Nanobody substitutions against a DUF3572 domain-containing protein

The surface covered by this nanobody is almost entirely helical, with a little loop, and mixes hydrophobic side chains with polar and charged ones. It belongs to a DUF3572 domain-containing protein from Alphaproteobacteria, and the sequence used may be a single domain of that protein.

Target sequence: MPKDNDRGRGAPLETARQLALDALLFLAGDTLRITKFLNVTGMEAATLRERARDDETLIAVLEYLLADETLLFVFAANGSHRPDEVAPALERLQREGDMSGGRR

Starting nanobody (VHH): QVQLVESGGGSVQAGGSLRLSCAASGSLSSFNVMGWYRQAPGKQRELVAAIANPGITRYADFVKGRFTISRDNAKNTVYLQMNSLKPEDTAVYYCKAVEPNPGNPDILLDYWGQGTQVTVSS

This is the structural model for those sequences.
């Protein structure tokens, strides 16, 4: 269901996080899809359960989606997001991680 | 034949709490994703919260920590604990469950309950 009318004024970081969570829920909607995601990324189900909201996890989800153009379009067709929203969301999350991790 | 039955709605004063429940029946297995949506008169239906195996949760921005979604897979039931209710939370709340279409796994099937009214008076 489309719900994009109120998003023009939201914080870009939180908007990117919410899109990534929607993508994760899309993958989780199908056991085969979420299992493939875990296998490809090397992530364990327990890690996903505990760290689903971590930006590092959300980055992995968006990278996975962008690496498969067919899956990206299926995600968009099943939700309220356009395919062209995903790459900017990934970039925003990566930028946040760079700003935070630069002190190490 | 999948049926979703919501309960726990009602009328409360602002600041009050309600706990919604949604029991799924007619399914051979638990659903991968379940959630809550709401629709106020004259507005579009909007996501409130969703939960997926293995315990992934998503909340709409307006929730701001006031609501908590949880599930009991053994009972095929999802819950929404709503605290600090405001008049603007007044709406019909719908349960949703999601599973892949066995004939075309690119398509996810949505199942909806009939809704439960929540009314919050000032």
């Amino acid at each position: 269901m489309p719900k994009d009318n109120d998003r023009g004024r939201g914080a870009p970081l939180e908007t990117a996080r919410q899109l990534a969570l929607d993508a994760l829920l899309f993958l989780a909607g199908d056991t085969l899809r979420i299992t493939k995601f875990l296998n490809v990324t090397g992530m364990e189900a327990a890690t996903l359960r505990e760290r689903a909201r971590d930006d590092e996890t959300l980055i992995a989800v968006l990278e996975y989606l962008l690496a498969d153009e067919t899956l990206l379009f299926v995600f968009a067709a099943n939700g309220s997001h356009r395919p062209d929203e995903v790459a900017p969301a990934l970039e925003r999350l990566q930028r946040e991680g760079d700003m935070s991790g630069g002190r190490r | 034949q999948v049926q979703l039955v919501e309960s726990g709605g009602g009328s409360v004063q602002a600041g009050g709490s309600l706990r919604l429940s949604c029991a799924a029946s007619g399914s051979l297995s638990s659903f991968n994703v379940m959630g809550w949506y709401r629709q106020a008169p004259g507005k579009q239906r909007e996501l409130v919260a969703a939960i997926a195996n293995p315990g992934i949760t998503r909340y709409a921005d307006f929730v701001k920590g006031r609501f908590t979604i949880s599930r009991d897979n053994a009972k095929n039931t999802v819950y929404l604990q709503m605290n600090s209710l405001k008049p603007e939370d007044t709406a019909v709340y719908y349960c949703k469950a999601v599973e892949p279409n066995p004939g075309n796994p690119d398509i996810l099937l949505d199942y909806w309950g009939q809704g439960t009214q929540v009314t919050v008076s000032s």

All structures and outcomes here are a model's predictions, and none has been checked by experiment. Residues are numbered sequentially along each chain, without an antibody numbering scheme. Each variant is built on and compared with the baseline, the best design so far. The first baseline is the starting nanobody, which the model cannot place on the target with confidence.

The first variant combines A52V in CDR2 with D106G in CDR3, and it underperforms in silico. One substitution enlarges a small side chain and the other removes a charge. Neither design has a reliable placement, so there are no contacts to explain the difference, and both substitutions are dropped.

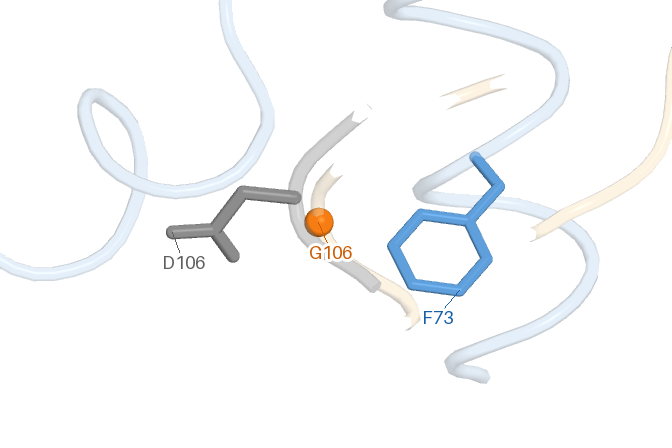
D106G near target Phe73, with the designs overlaid, the old side chain in gray, the new in orange and target residues in blue. In every panel, a dashed line is a polar contact in that particular model; the discussion ignores those that don't recur across predictions.

F31D, in CDR1, is predicted to bind far better. The nanobody now settles into a definite position, with its Asp31 lying against target Asp30 and Thr31 and hydrogen bonding to both the side chain and backbone of that threonine. Phenylalanine cannot make such side-chain bonds, and they seem to outweigh the repulsion expected from nearby Asp30. This variant becomes the baseline.

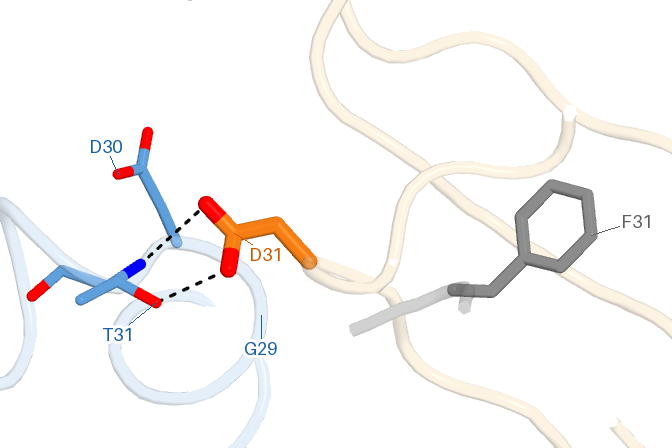
F31D in an overlay of the two designs, beside target Gly29, Asp30 and Thr31.

G55D, in CDR2, makes the nanobody far less likely to bind, by the model. Gly55 only grazes target Arg49, and although an aspartate might be expected to suit an arginine neighbor, the variant has no dependable placement. The loop as it stands may need glycine's flexibility, but the contacts do not settle this. Gly55 stays.

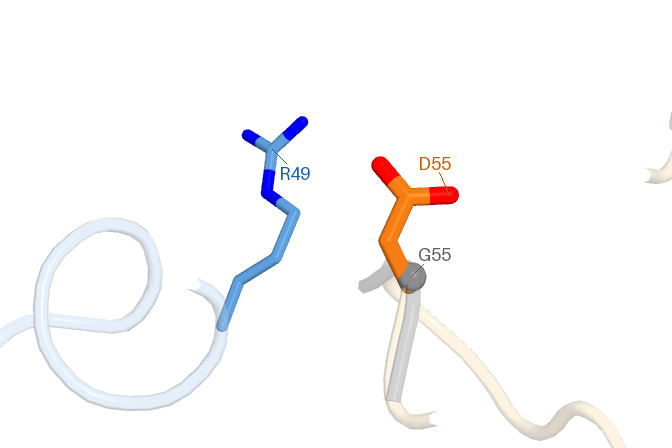
G55D laid onto the baseline pose, next to target Arg49.

P54F in CDR2 and I107V in CDR3 together outperform the baseline in silico. Pro54 offers a backbone hydrogen bond to target Arg49. Phe54 keeps that bond and sets its ring against target Ala28, Ile34, Leu38, Ala45, Leu48 and Arg49, a largely hydrophobic patch suited to an aromatic side chain. Nearby, the binder's Ile56 gains contact with target Ala28, while its Thr57 loses a hydrogen bond to target Arg53. Binder position 107 only brushes target Asn78, whether it is isoleucine or valine. The ring is the likelier source of the gain, though neither substitution is tested alone. Both are carried forward.

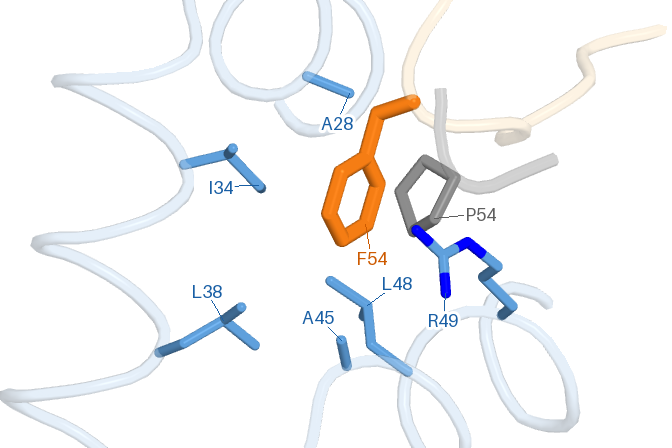
P54F among target Ala28, Ile34, Leu38, Ala45, Leu48 and Arg49.

With R58D in CDR2, predicted binding is far worse. The binder's Arg58 hydrogen bonds to the side chain and backbone of target Gln18 and stretches along Leu21, Asp22 and Leu25. Aspartate is much shorter and would bring a negative charge toward Asp22, which may be why the model can no longer place the nanobody. The baseline is unchanged.

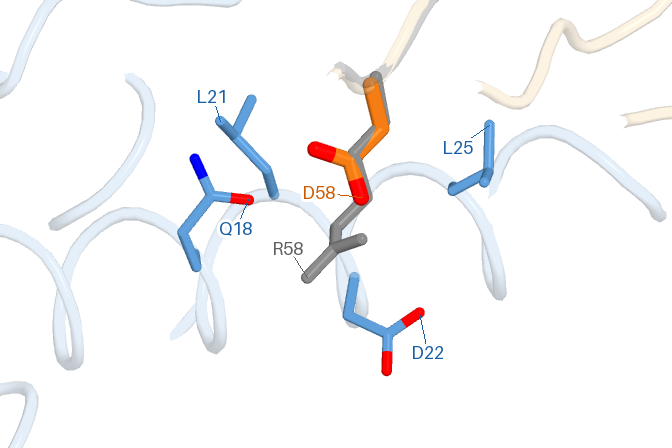
R58D laid onto the baseline pose, with target Gln18, Leu21, Asp22 and Leu25.

The conservative CDR2 pair I56L and R58K underperforms by a wide margin in silico. Ile56 touches target Leu24, Leu25, Ala28, Leu48 and Arg49, whereas Leu56 retains only Leu24 and Leu25. Lys58 forms a salt bridge with target Asp22 and still bonds to Gln18, but gives up the bond to its backbone and the contact with Leu21. The binder's Phe54 also loses packing against target Leu48 and Arg49, and its Tyr59 loses a backbone hydrogen bond to Gln18. Preserving hydrophobicity and charge appears insufficient when shape changes, although the cost cannot be divided between the substitutions. Neither is kept.

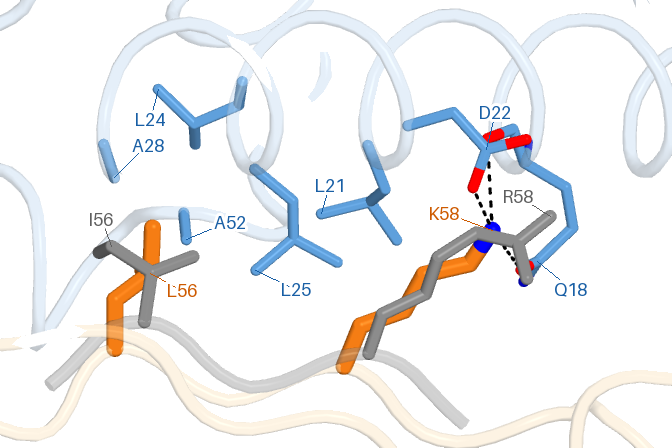
I56L and R58K, with target residues including Gln18, Leu21, Asp22, Leu24, Leu25 and Ala28.

D31R is predicted to bind far worse. On paper, it replaces a repulsion from target Asp30 with an attraction. However, it also removes the short carboxylate side chain that hydrogen bonds to target Thr31, and the model no longer finds a trustworthy arrangement. Those bonds appear to matter more than matching the neighboring charge, and the binder keeps Asp31.

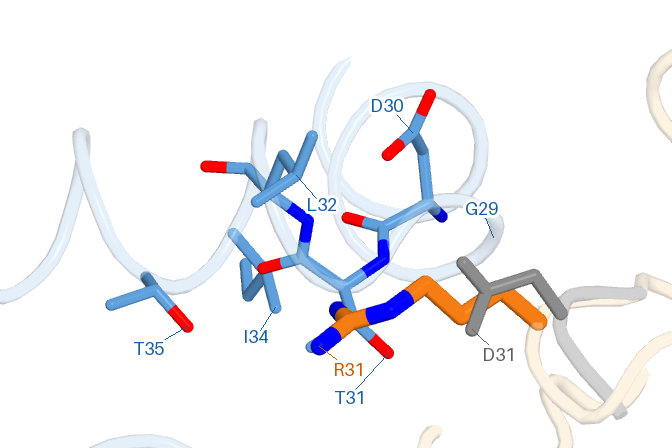
D31R laid onto the baseline pose, near target Gly29, Asp30, Thr31, Ile34 and Thr35.

The model rates L108E, in CDR3, as far less likely to bind. Leu108 rests against target Phe26 and Asn78, with a backbone hydrogen bond to the latter. Glu108 keeps the Asn78 contacts but leaves Phe26 and forms a salt bridge with target Arg33, while the binder's Asp106 loses its own bridge to that arginine. The variant thus seems to give up hydrophobic contact merely to exchange one salt bridge for another. In CDR2, Phe54 loses target Leu48 and Tyr59 loses its bond to target Gln18. Leu108 is retained.

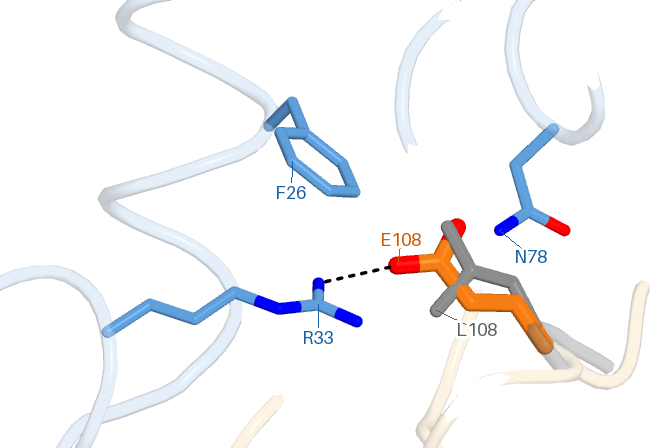
L108E beside target Phe26, Arg33 and Asn78.

A52K, in CDR2, falls far below the baseline in silico. The binder's Ala52 sits against target Ala28, a methyl-to-methyl fit that probably leaves little room for a long, charged lysine. The variant cannot be placed reliably and is discarded.

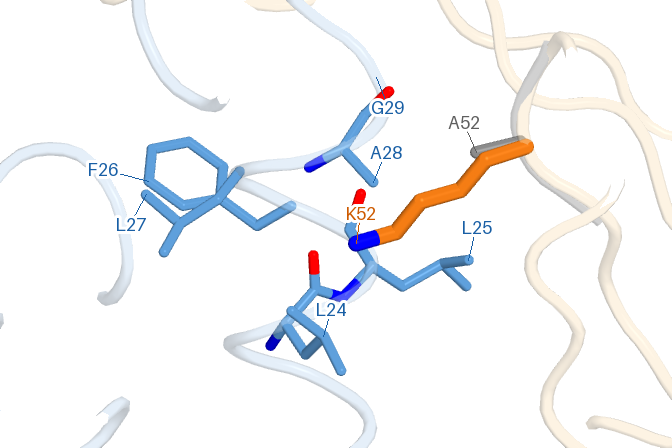
A52K laid onto the baseline pose, along target Leu24 to Gly29.

Combining D31R with R58L gives far worse predicted binding. This time there is a pose to inspect, and Arg31 does form a salt bridge with target Asp30, but the hydrogen bonds to Thr31 are gone. Leu58 keeps contact with target Leu21 and Leu25 and loses Gln18 and Asp22. Elsewhere, the binder's Ala50 gains packing with target Leu25 and its Asn53 bonds to the backbone of target Ala28, while Phe54 loses Ala28, Ala45 and Leu48. Since D31R does poorly alone, the effect of R58L cannot be read separately. Both are dropped.

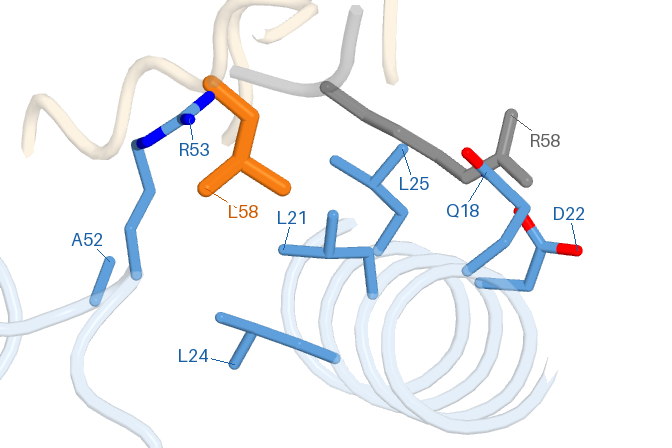
R58L, with target residues including Gln18, Leu21, Asp22 and Leu25.

A50V, at the start of CDR2, is predicted to bind worse. Ala50 lies just within reach of target Leu25, and valine makes fuller contact with it. Further along the loop, Asn53 gains packing and backbone hydrogen bonds with target Ala28, while Phe54 loses packing against Ala28, Leu48 and Arg49. The extra bulk may be awkward here, though the contacts give no clear cause. Ala50 remains.

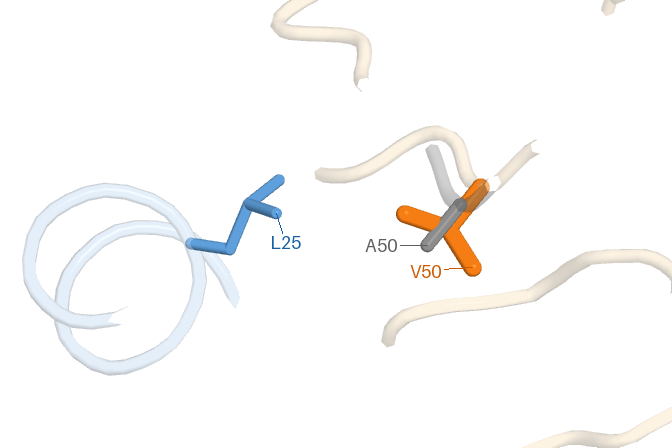
A50V next to target Leu25.

Y59R in CDR2, paired with P105S in CDR3, leaves the nanobody far less likely to bind, by the model. Both original residues hydrogen bond through their backbones, Tyr59 to target Gln18 and Pro105 to target Arg33. New side chains could in principle preserve those bonds, yet the model loses confidence in the placement. Altered loop shape is a possible reason, with no way to tell which substitution is responsible. The baseline stands.

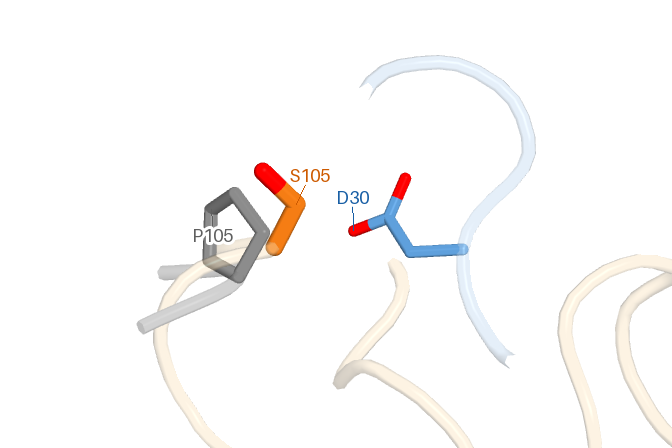
P105S laid onto the baseline pose, near target Asp30.

N32Y, in CDR1, performs about the same in silico. Asparagine and tyrosine both merely skim target Gly29, so the larger ring finds little to do. The binder's Asn53 and Phe54 trade contacts just as they do with A50V, here at no evident cost, which suggests that this shift does not explain the earlier decline. The substitution is not adopted.

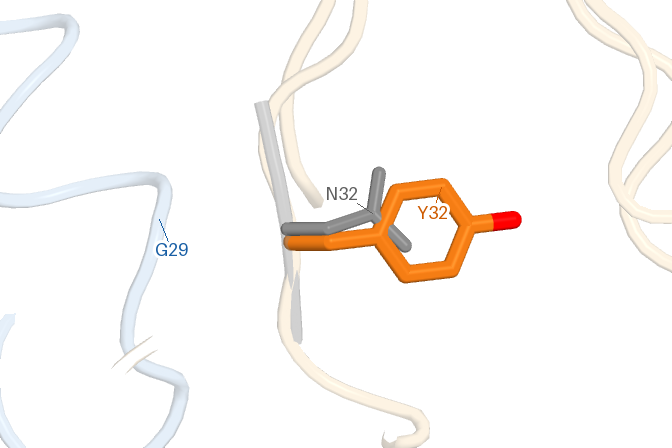
N32Y beside target Gly29.

G55D, tried again now that Phe54 and Val107 are present, is predicted to bind better. Gly55 has no lasting target contact in this baseline, and Asp55 only grazes target Arg49. The binder's Asn53 again gains packing and backbone hydrogen bonds with target Ala28, as Phe54 loses packing against Ala28, Leu48 and Arg49. That same shift accompanies worse and unchanged outcomes, so it does not account for the gain. A loose attraction to Arg49 may help, and replacing the adjacent proline may have let the loop accept aspartate. This variant becomes the baseline.

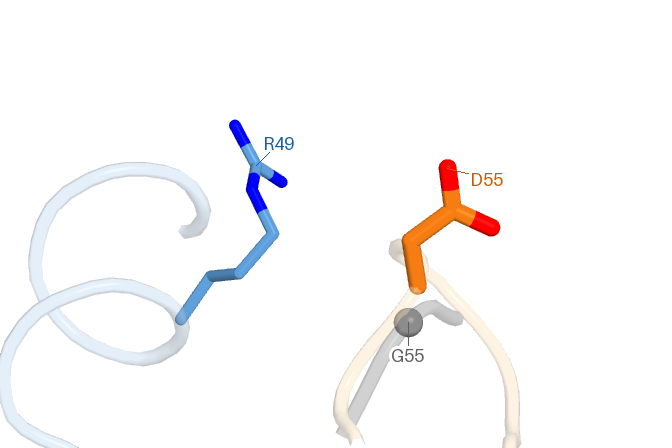
G55D next to target Arg49.

N101D, in CDR3, leaves predicted binding essentially unchanged. Neither asparagine nor aspartate makes lasting contact with the target, so the added charge has no apparent partner. Asn101 is kept.

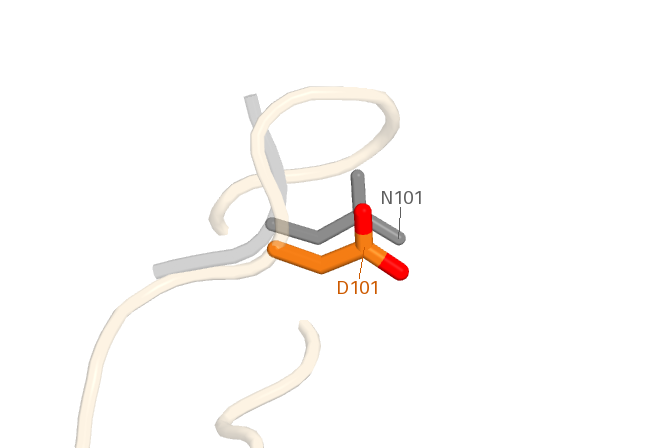
N101D, with no target residue close enough to be drawn.

I56E underperforms severely in silico. In this baseline, the binder's Ile56 nestles among target Leu24, Ala28, Ile34 and Leu48. A carboxylate would probably be costly to bury in such nonpolar surroundings, and the model cannot settle on a position for the variant. Ile56 stays.

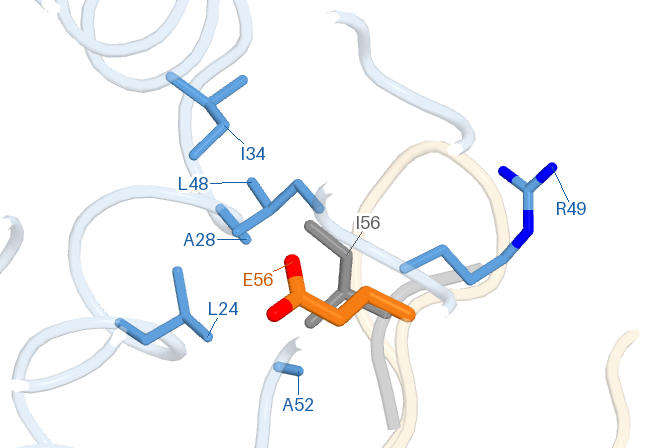
I56E laid onto the baseline pose, among target Leu24, Ala28, Ile34, Leu48 and Arg49.

The best design overall carries F31D, P54F, G55D and I107V. It is predicted to bind far better than the starting nanobody, and the model is confident in its interface.

Final nanobody: QVQLVESGGGSVQAGGSLRLSCAASGSLSSDNVMGWYRQAPGKQRELVAAIANFDITRYADFVKGRFTISRDNAKNTVYLQMNSLKPEDTAVYYCKAVEPNPGNPDVLLDYWGQGTQVTVSS

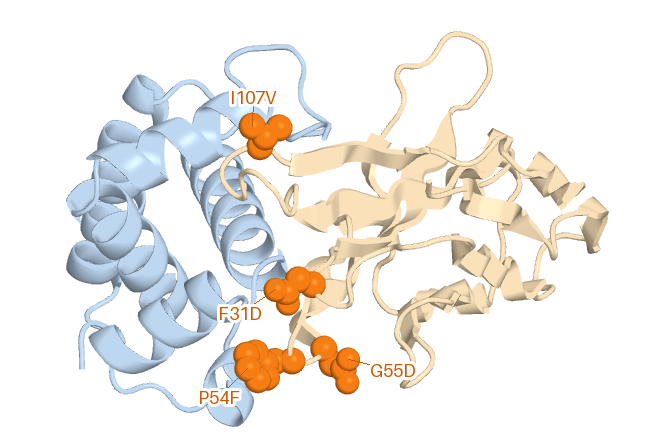
The whole final complex, with the target in pale blue, the binder in pale orange and the side chains that differ from the start as orange spheres.

Against this target, the predictions favor a hydrophobic center supplied mostly by CDR2. The binder's Ile56 fits among target Leu24, Ala28, Ile34 and Leu48, and an aromatic Phe54 covers target Ile34 and Ala45 while its backbone bonds to Arg49. Small alanines suit binder positions 50 and 52, which face target Leu25 and Ala28. In CDR3, a hydrophobic Leu108 covers target Phe26.

Around that center, the model favors specific polar contacts. The binder's Asp31, the clearest single gain, hydrogen bonds to target Thr31, as does Asn53 in the final design. Its Arg58 combines a hydrogen bond to target Gln18, a salt bridge with Asp22 and packing along Leu21 and Leu25, while its Asp106 pairs with target Arg33. Aspartate at binder position 55 is favored only in the design that already has Phe54 and Val107, and positions 32 and 101 are indifferent to the substitutions tried.

The predictions argue against charges at binder positions 52, 56 and 108, extra bulk at 50, arginine at 31 and aspartate at 58. They also warn against giving up existing hydrogen bonds or hydrophobic packing for a new salt bridge, since each variant that makes that trade fares far worse in the model.